# Side-chain substitutions in a nanobody directed at an Achromobacter recombinase

The target was a recombinase from Achromobacter, possibly a single domain of it. Its site combined helices and loops bearing aromatic, polar and charged side chains.

Target sequence: MKGKPRTAVERRFHDLLCSVVGCAACRFGHSVVTHHVSVHHMRGRTRPGVQFFVLPLCAGHHQKGTGASWMKSVHEDKAEFVTRYGTQEHLLRLCVMFVLARGHNVPDAALCAAGIDPQVAAAALAMRQEGEGGAS

Starting nanobody (VHH), 118 residues: QVQLVQSGGGLVQAGGSLRLSCAASVRLSSLRVVGWYRQAPGKQRELVADITGDGKTRYADSGKGRFTISRDNAKNTVYLQMNRLKPEDTAVYYCHALRFGYFISTAWGQGTQVTVSS

Computed backbone of the complex, before any changes:
Amino acid sequence: MKGKPRTAVERRFHDLLCSVVGCAACRFGHSVVTHHVSVHHMRGRTRPGVQFFVLPLCAGHHQKGTGASWMKSVHEDKAEFVTRYGTQEHLLRLCVMFVLARGHNVPDAALCAAGIDPQVAAAALAMRQEGEGGAS
Amino acid sequence: QVQLVQSGGGLVQAGGSLRLSCAASVRLSSLRVVGWYRQAPGKQRELVADITGDGKTRYADSGKGRFTISRDNAKNTVYLQMNRLKPEDTAVYYCHALRFGYFISTAWGQGTQVTVSS
Repeated sequence: MKGKPRTAVERRFHDLLCSVVGCAACRFGHSVVTHHVSVHHMRGRTRPGVQFFVLPLCAGHHQKGTGASWMKSVHEDKAEFVTRYGTQEHLLRLCVMFVLARGHNVPDAALCAAGIDPQVAAAALAMRQEGEGGAS
Repeated sequence: QVQLVQSGGGLVQAGGSLRLSCAASVRLSSLRVVGWYRQAPGKQRELVADITGDGKTRYADSGKGRFTISRDNAKNTVYLQMNRLKPEDTAVYYCHALRFGYFISTAWGQGTQVTVSS
């Protein structure tokens, strides 16, 4: 399992997060859409299933010293990041719920990683309305 | 649903001061972050300052040292004190709130014009 390339399923999930959500911190924390993102691994790269414990983040929210001076990246100051944007686990759940609500199914492993009950996922897929958070 | 009602703003000479207010329809303790953004004509909306539920502040460079964000929990109101205003501070200022629950809820205030004459 160590050193294996991403499966097609894992690659599709990552692409879906990056294209539909964009930066999770920008979208959910600032109501800003930013699609210049990279994949942040929440649990390192060696555990089984690690490719489903991921967040799409822009450079300023992902990497030390890469954004505007006010940005707090998850690698720079995790405690401050959590204070402002919520836990990484909560953000993953929001990302998965967001893509489901846009009519994109996700692998069962992603639901498991996000802690989402399949019945909740089915209800989210049935949603047609935009916009938790409602603004603009 | 969170509603934000803004007040303050207007026309002021360069070097002057204004205080913007943002009254929330819910207790401020239920809001994770409240912040001020601004948008000048033809420009992108940008963060000015924000404050967490436990009082931690953050300032963008544009107003650092001149602007102070604060909160009054008894009045459910967040303030932006703007001192030594410059013409480049001319913009519509928006209050923004973030609340966590099962889903994230966000709200914007209606906007307040600030115009700084030279």

All structures were computed rather than measured, and each outcome was inferred from the modelled interface. Numbering runs sequentially along each chain, not by an antibody scheme. Every substitution was made in the nanobody, and each design was compared with the parent sequence, the best found up to that point.

## 1. Position 106

Glutamine in place of Thr106 in CDR3 was read as a probable loss in predicted affinity. The threonine had only grazed the target's Phe28 and Ser31. The variant could not be placed reliably, so no contact explained the loss, and the parent was kept.

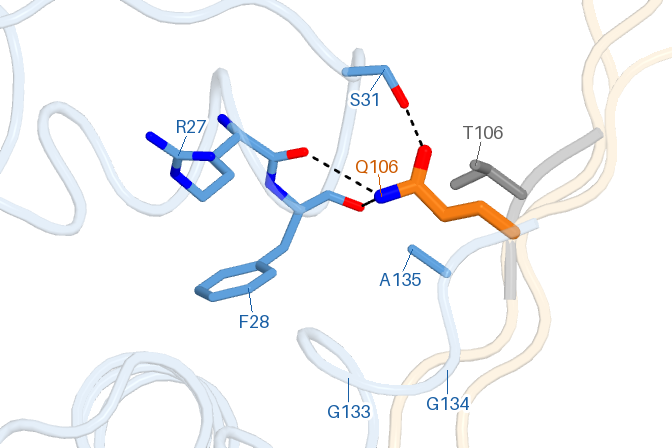
Glutamine in place of Thr106 near target Arg27, Phe28 and Ser31, with the old side chain gray, the new one orange and target residues blue. Throughout, dashed lines are the polar contacts of just the one model drawn; a bond that most other predictions lack is treated as absent in the text.

## 2. Positions 53 and 102

Tyrosine in place of Gly53 in CDR2, with proline in place of Tyr102 in CDR3, signalled a possible gain in predicted affinity. Gly53 had lacked a steady partner, whereas the tyrosine brushed target Thr83. Position 102 stayed peripheral, still near target His90 but exchanging Arg93 and Val120 for Leu94.

Elsewhere, the nanobody's Arg32 gained packing against target Tyr85, while its Leu98 and Phe100 lost contacts. Proline restricts the backbone and may have reshaped CDR3, but neither substitution could be credited alone. Both entered the parent sequence.

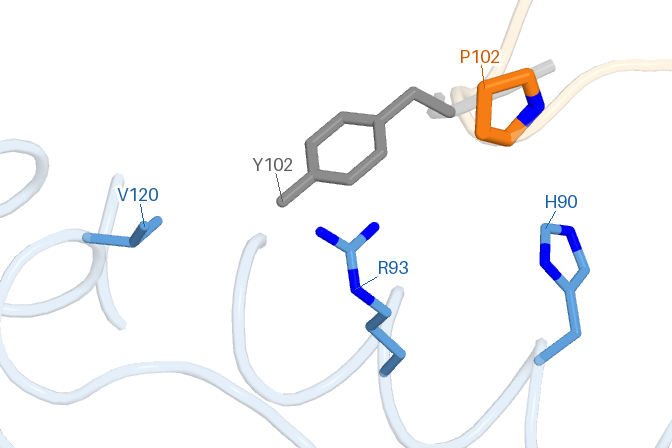
Proline in place of Tyr102, with target His90, Arg93 and Val120.

## 3. Positions 58 and 59

With glutamine in place of Arg58 and valine in place of Tyr59, both in CDR2, the design performed worse than the parent in the predictions. Glutamine preserved the arginine's hydrogen bond to the target's Trp70 backbone and its packing on Trp70 and Arg84, but not its bonds to His30 and Tyr85. Valine lost the tyrosine's faint contact with Trp70, and the nanobody's Arg32 lost some packing. These losses may have outweighed relief from the like charge of target Arg84.

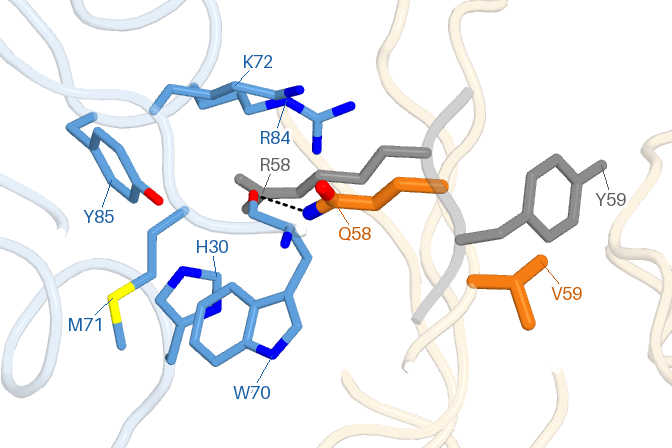
Glutamine in place of Arg58 and valine in place of Tyr59, with target His30, Trp70, Arg84 and Tyr85.

## 4. Positions 59 and 103

Asparagine in place of Tyr59, with tyrosine in place of Phe103 in CDR3, was predicted to weaken binding. Before and after, position 59 just reached target Trp70 and position 103 just reached target Leu94. The contacts did not explain the decline.

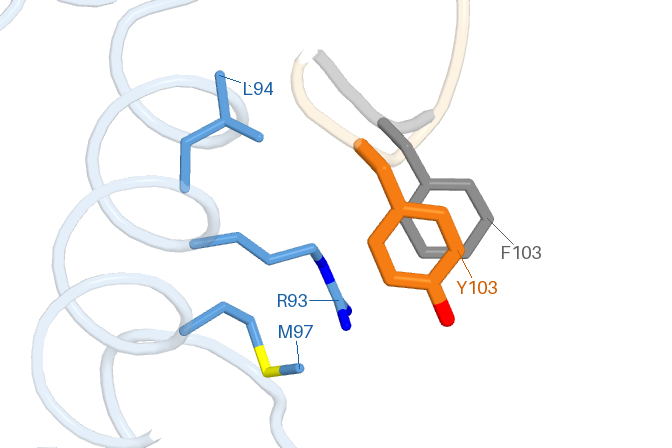
Tyrosine in place of Phe103, with target Arg93, Leu94 and Met97.

## 5. Positions 32 and 59

For serine in place of Arg32 in CDR1 and arginine in place of Tyr59, the computed result was a large loss in affinity. Arg32 had hydrogen-bonded to the target backbone at Val82 and Thr83 and packed along Thr83, Arg84 and Tyr85, whereas Tyr59 had hardly met the target. No dependable pose emerged. Serine's short reach was a plausible cause, although the substitutions were not separated.

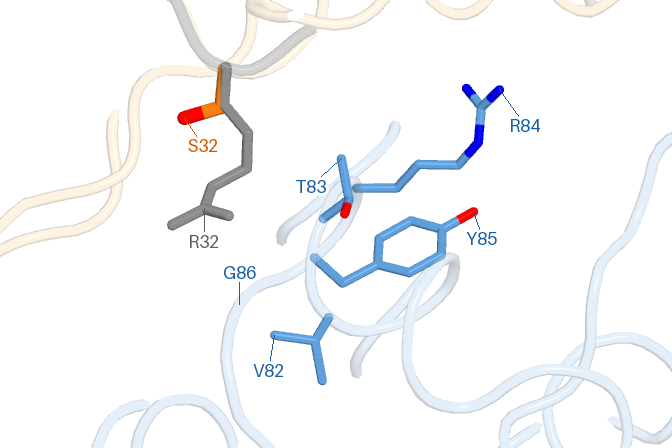
Serine in place of Arg32, laid onto the parent's pose beside target Val82 to Gly86.

## 6. Positions 32 and 50

Glycine in place of Arg32, with asparagine in place of Asp50 in CDR2, pointed to a steep fall in predicted affinity. The model found no convincing placement. Glycine has no side chain to reach the target backbone, and neutral asparagine cannot reproduce the salt bridge from Asp50 to target Arg84. Either loss could have been responsible.

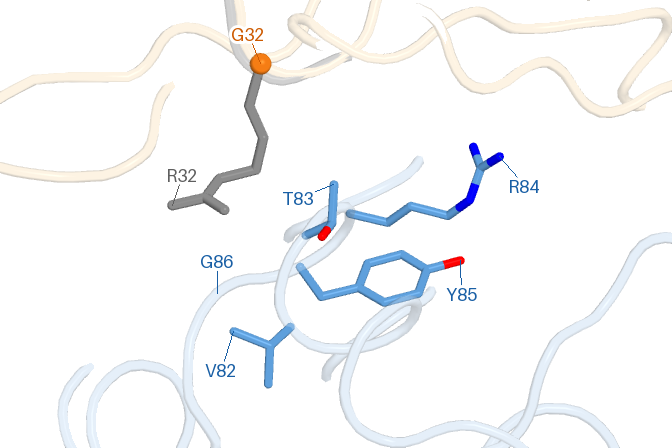
Glycine in place of Arg32, superimposed on the parent's pose beside target Val82 to Gly86.

## 7. Positions 53 and 104

The design with arginine in place of Tyr53 and leucine in place of Ile104 in CDR3 fared worse than the parent in the model. Arginine lost the light contact with target Thr83. Isoleucine had packed against target Phe28 and Leu94, but the differently branched leucine kept only Phe28. The nanobody's Arg32 also left target Tyr85, so poorer packing at either site may have contributed.

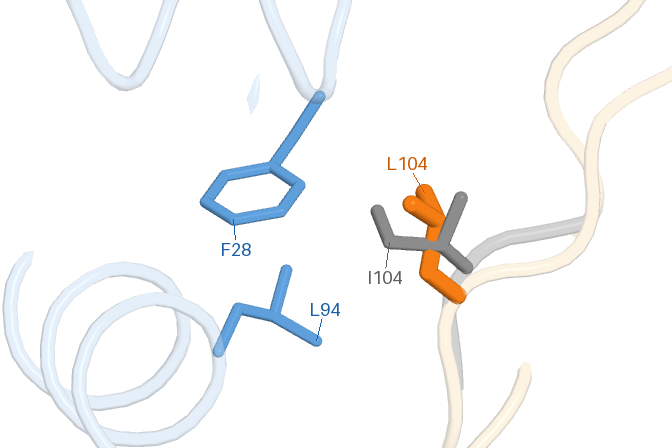
Leucine in place of Ile104, with target Phe28 and Leu94.

## 8. Position 106

Glutamine in place of Thr106, now in the updated parent, was predicted to weaken binding. Threonine here formed a hydrogen bond with target Ser31. Glutamine kept it and also bonded to the target backbone at Arg27, Phe28 and Ser31. However, the nanobody's His96 lost its packing on target His30 and its bond to Ser31, suggesting that the longer side chain gained contacts at a neighbour's expense.

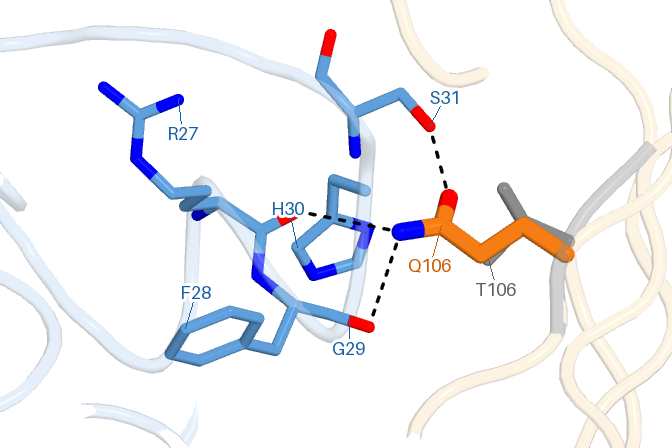
Glutamine in place of Thr106, with target Arg27 to Ser31.

## 9. Position 58

Tyrosine in place of Arg58 was read as a large loss in predicted affinity, and its pose was uncertain. A rigid ring probably could not imitate the flexible arginine, which had bonded to target His30, Tyr85 and the Trp70 backbone. This single substitution showed the position's sensitivity directly.

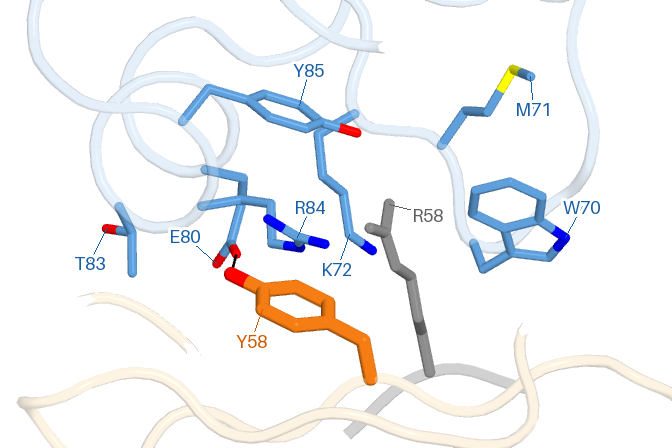
Tyrosine in place of Arg58, with target residues including Trp70, Arg84 and Tyr85.

## 10. Positions 53 and 104

Serine in place of Tyr53, with arginine in place of Ile104, signalled a possible loss in predicted affinity. Serine did not maintain the contact with target Thr83. Arginine retained packing on target Phe28 and Leu94 and added a hydrogen bond to the Tyr85 backbone. Meanwhile, the nanobody's Pro102 gained a backbone bond to target His90, and its Arg58 lost the bond to target Trp70. The cost could not be assigned to either substitution.

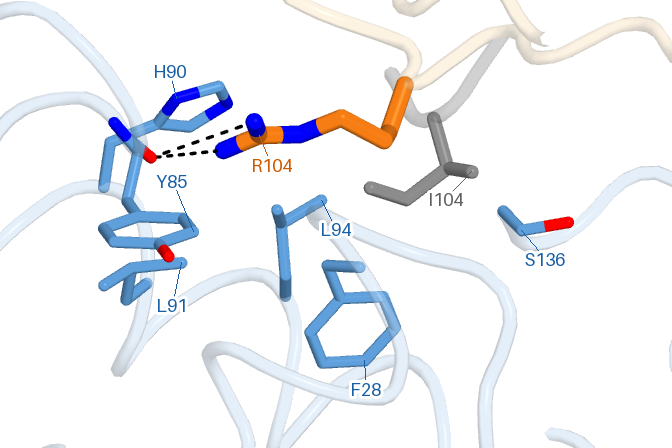
Arginine in place of Ile104, with target Phe28, Tyr85, His90 and Leu94.

## 11. Positions 32 and 102

With lysine in place of Arg32 and glutamate in place of Pro102, the design performed far worse in the predictions and had no reliable pose. Lysine keeps the charge but lacks the broad guanidinium group suited to bridging the target backbone at Val82 and Thr83. Glutamate also removed proline's constraint near target His90 and Leu94, leaving the cause unresolved.

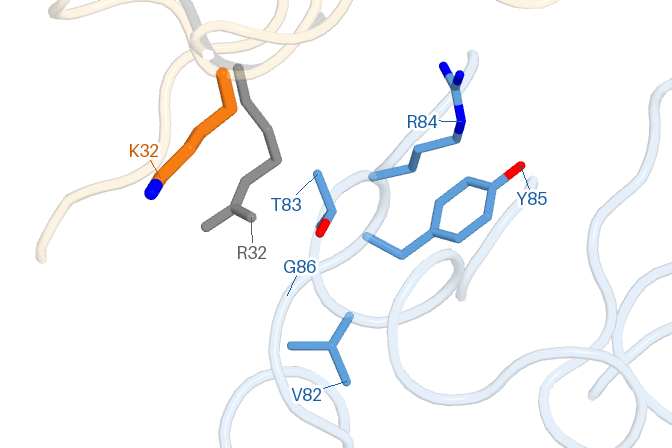
Lysine in place of Arg32, with target Val82 to Gly86.

## 12. Position 52

Glutamine in place of Thr52 in CDR2 was predicted to weaken binding severely. Threonine had rested against target Thr83 and Arg84, and the variant could not be positioned with confidence. The longer side chain may have crowded a closely packed spot.

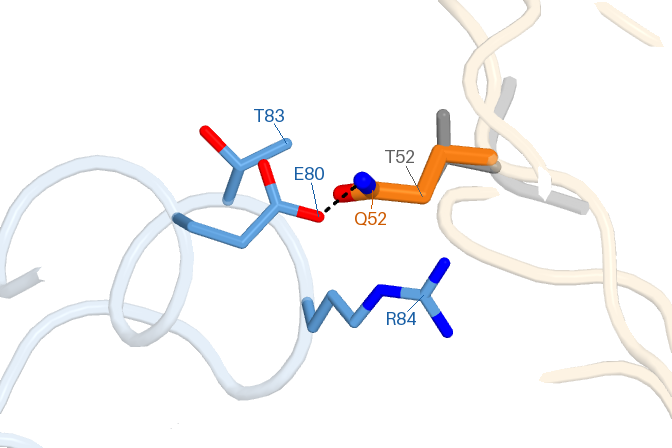
Glutamine in place of Thr52, with target Glu80, Thr83 and Arg84.

## 13. Position 52

Alanine in place of Thr52 probably made no real difference to predicted affinity. It kept the packing on target Arg84 but gave up Thr83, against which the nanobody's Tyr53 now packed. The nanobody's Lys56 gained a backbone bond to target Arg84, while its Thr106 lost the bond to target Ser31. Small size seemed to matter more here than the hydroxyl. The parent retained threonine.

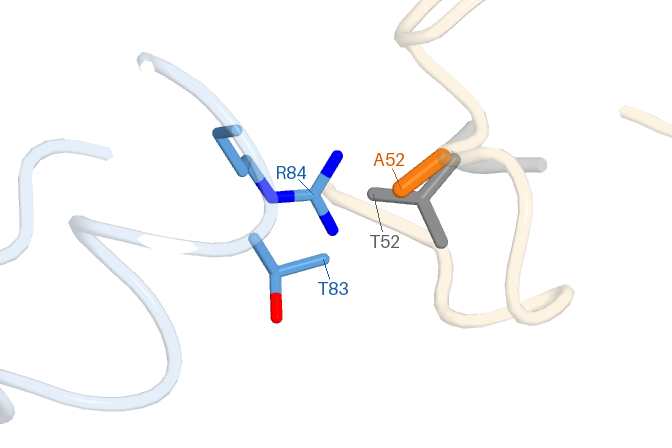
Alanine in place of Thr52, with target Thr83 and Arg84.

## 14. Positions 53 and 101

Arginine in place of Tyr53, with aspartate in place of Gly101 in CDR3, indicated a possible loss in predicted affinity. Position 53 again lost touch with target Thr83, while aspartate, like glycine, merely skirted target His90. The nanobody's Leu98 regained packing on target Gly29. These small shifts offered no clear explanation.

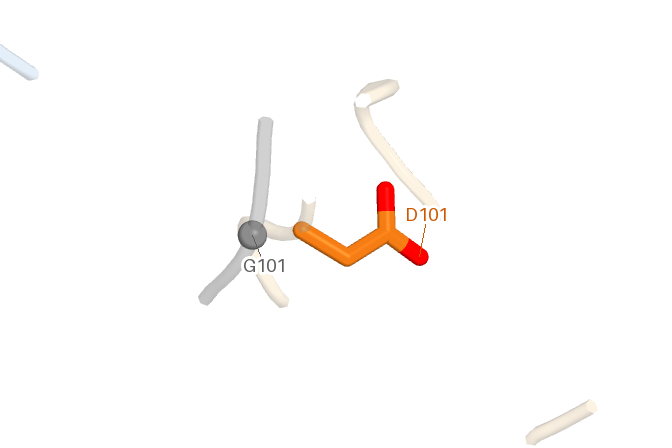
Aspartate in place of Gly101, with no target residue near enough to draw.

## 15. Position 104

The design with asparagine in place of Ile104 performed better than the parent in the predictions. Asparagine preserved the packing on target Phe28 and Leu94 and added a hydrogen bond to the Phe28 backbone. Its compact amide apparently supplied a polar partner without sacrificing fit, and the substitution was carried forward.

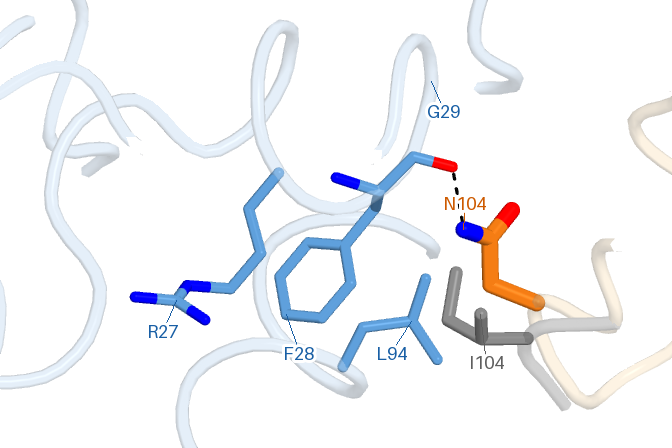
Asparagine in place of Ile104, with target Arg27, Phe28, Gly29 and Leu94.

## The resulting design and the target's preferences

The best design carried Tyr53, Pro102 and Asn104. It was predicted to be far better than the start, with moderate confidence in its interface.

Final sequence: QVQLVQSGGGLVQAGGSLRLSCAASVRLSSLRVVGWYRQAPGKQRELVADITYDGKTRYADSGKGRFTISRDNAKNTVYLQMNRLKPEDTAVYYCHALRFGPFNSTAWGQGTQVTVSS

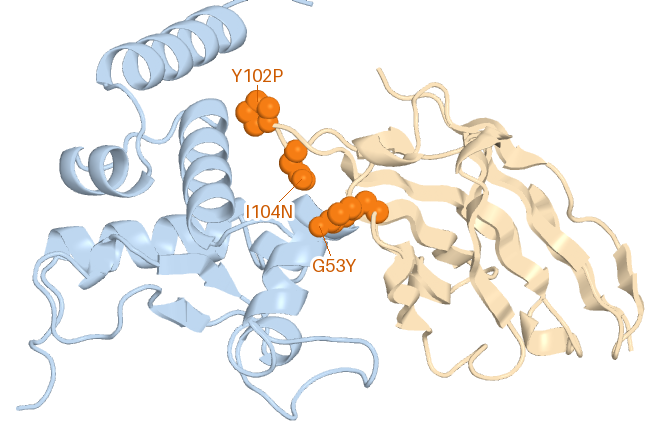
The final complex, with the target pale blue, the nanobody pale orange and side chains differing from the start as orange spheres.

The predictions favored a nanobody that surrounded target Arg84 with an acidic Asp50, packing from Val33 and Arg58, and a small threonine or alanine at 52. They favored arginine at 32 for reaching the target backbone, although every replacement there accompanied another change. Arg58 and framework Leu47 covered target Trp70, while framework Asp61 bonded to target Ser69.

At the target's His30 and Ser31, the modelled interface rested on the nanobody's Tyr37, His96, Thr106 and Trp108. Beside target Phe28 and Leu94, the predictions favored asparagine at 104, which could both pack and bond to the backbone. Tyr53 and Pro102 were supported as a pair.

The results argued against glutamine at 52 or 106, tyrosine at 58 and, less directly, replacing Arg32 or Tyr53. Above all, the predictions favored new hydrogen bonds that left neighbouring contacts intact.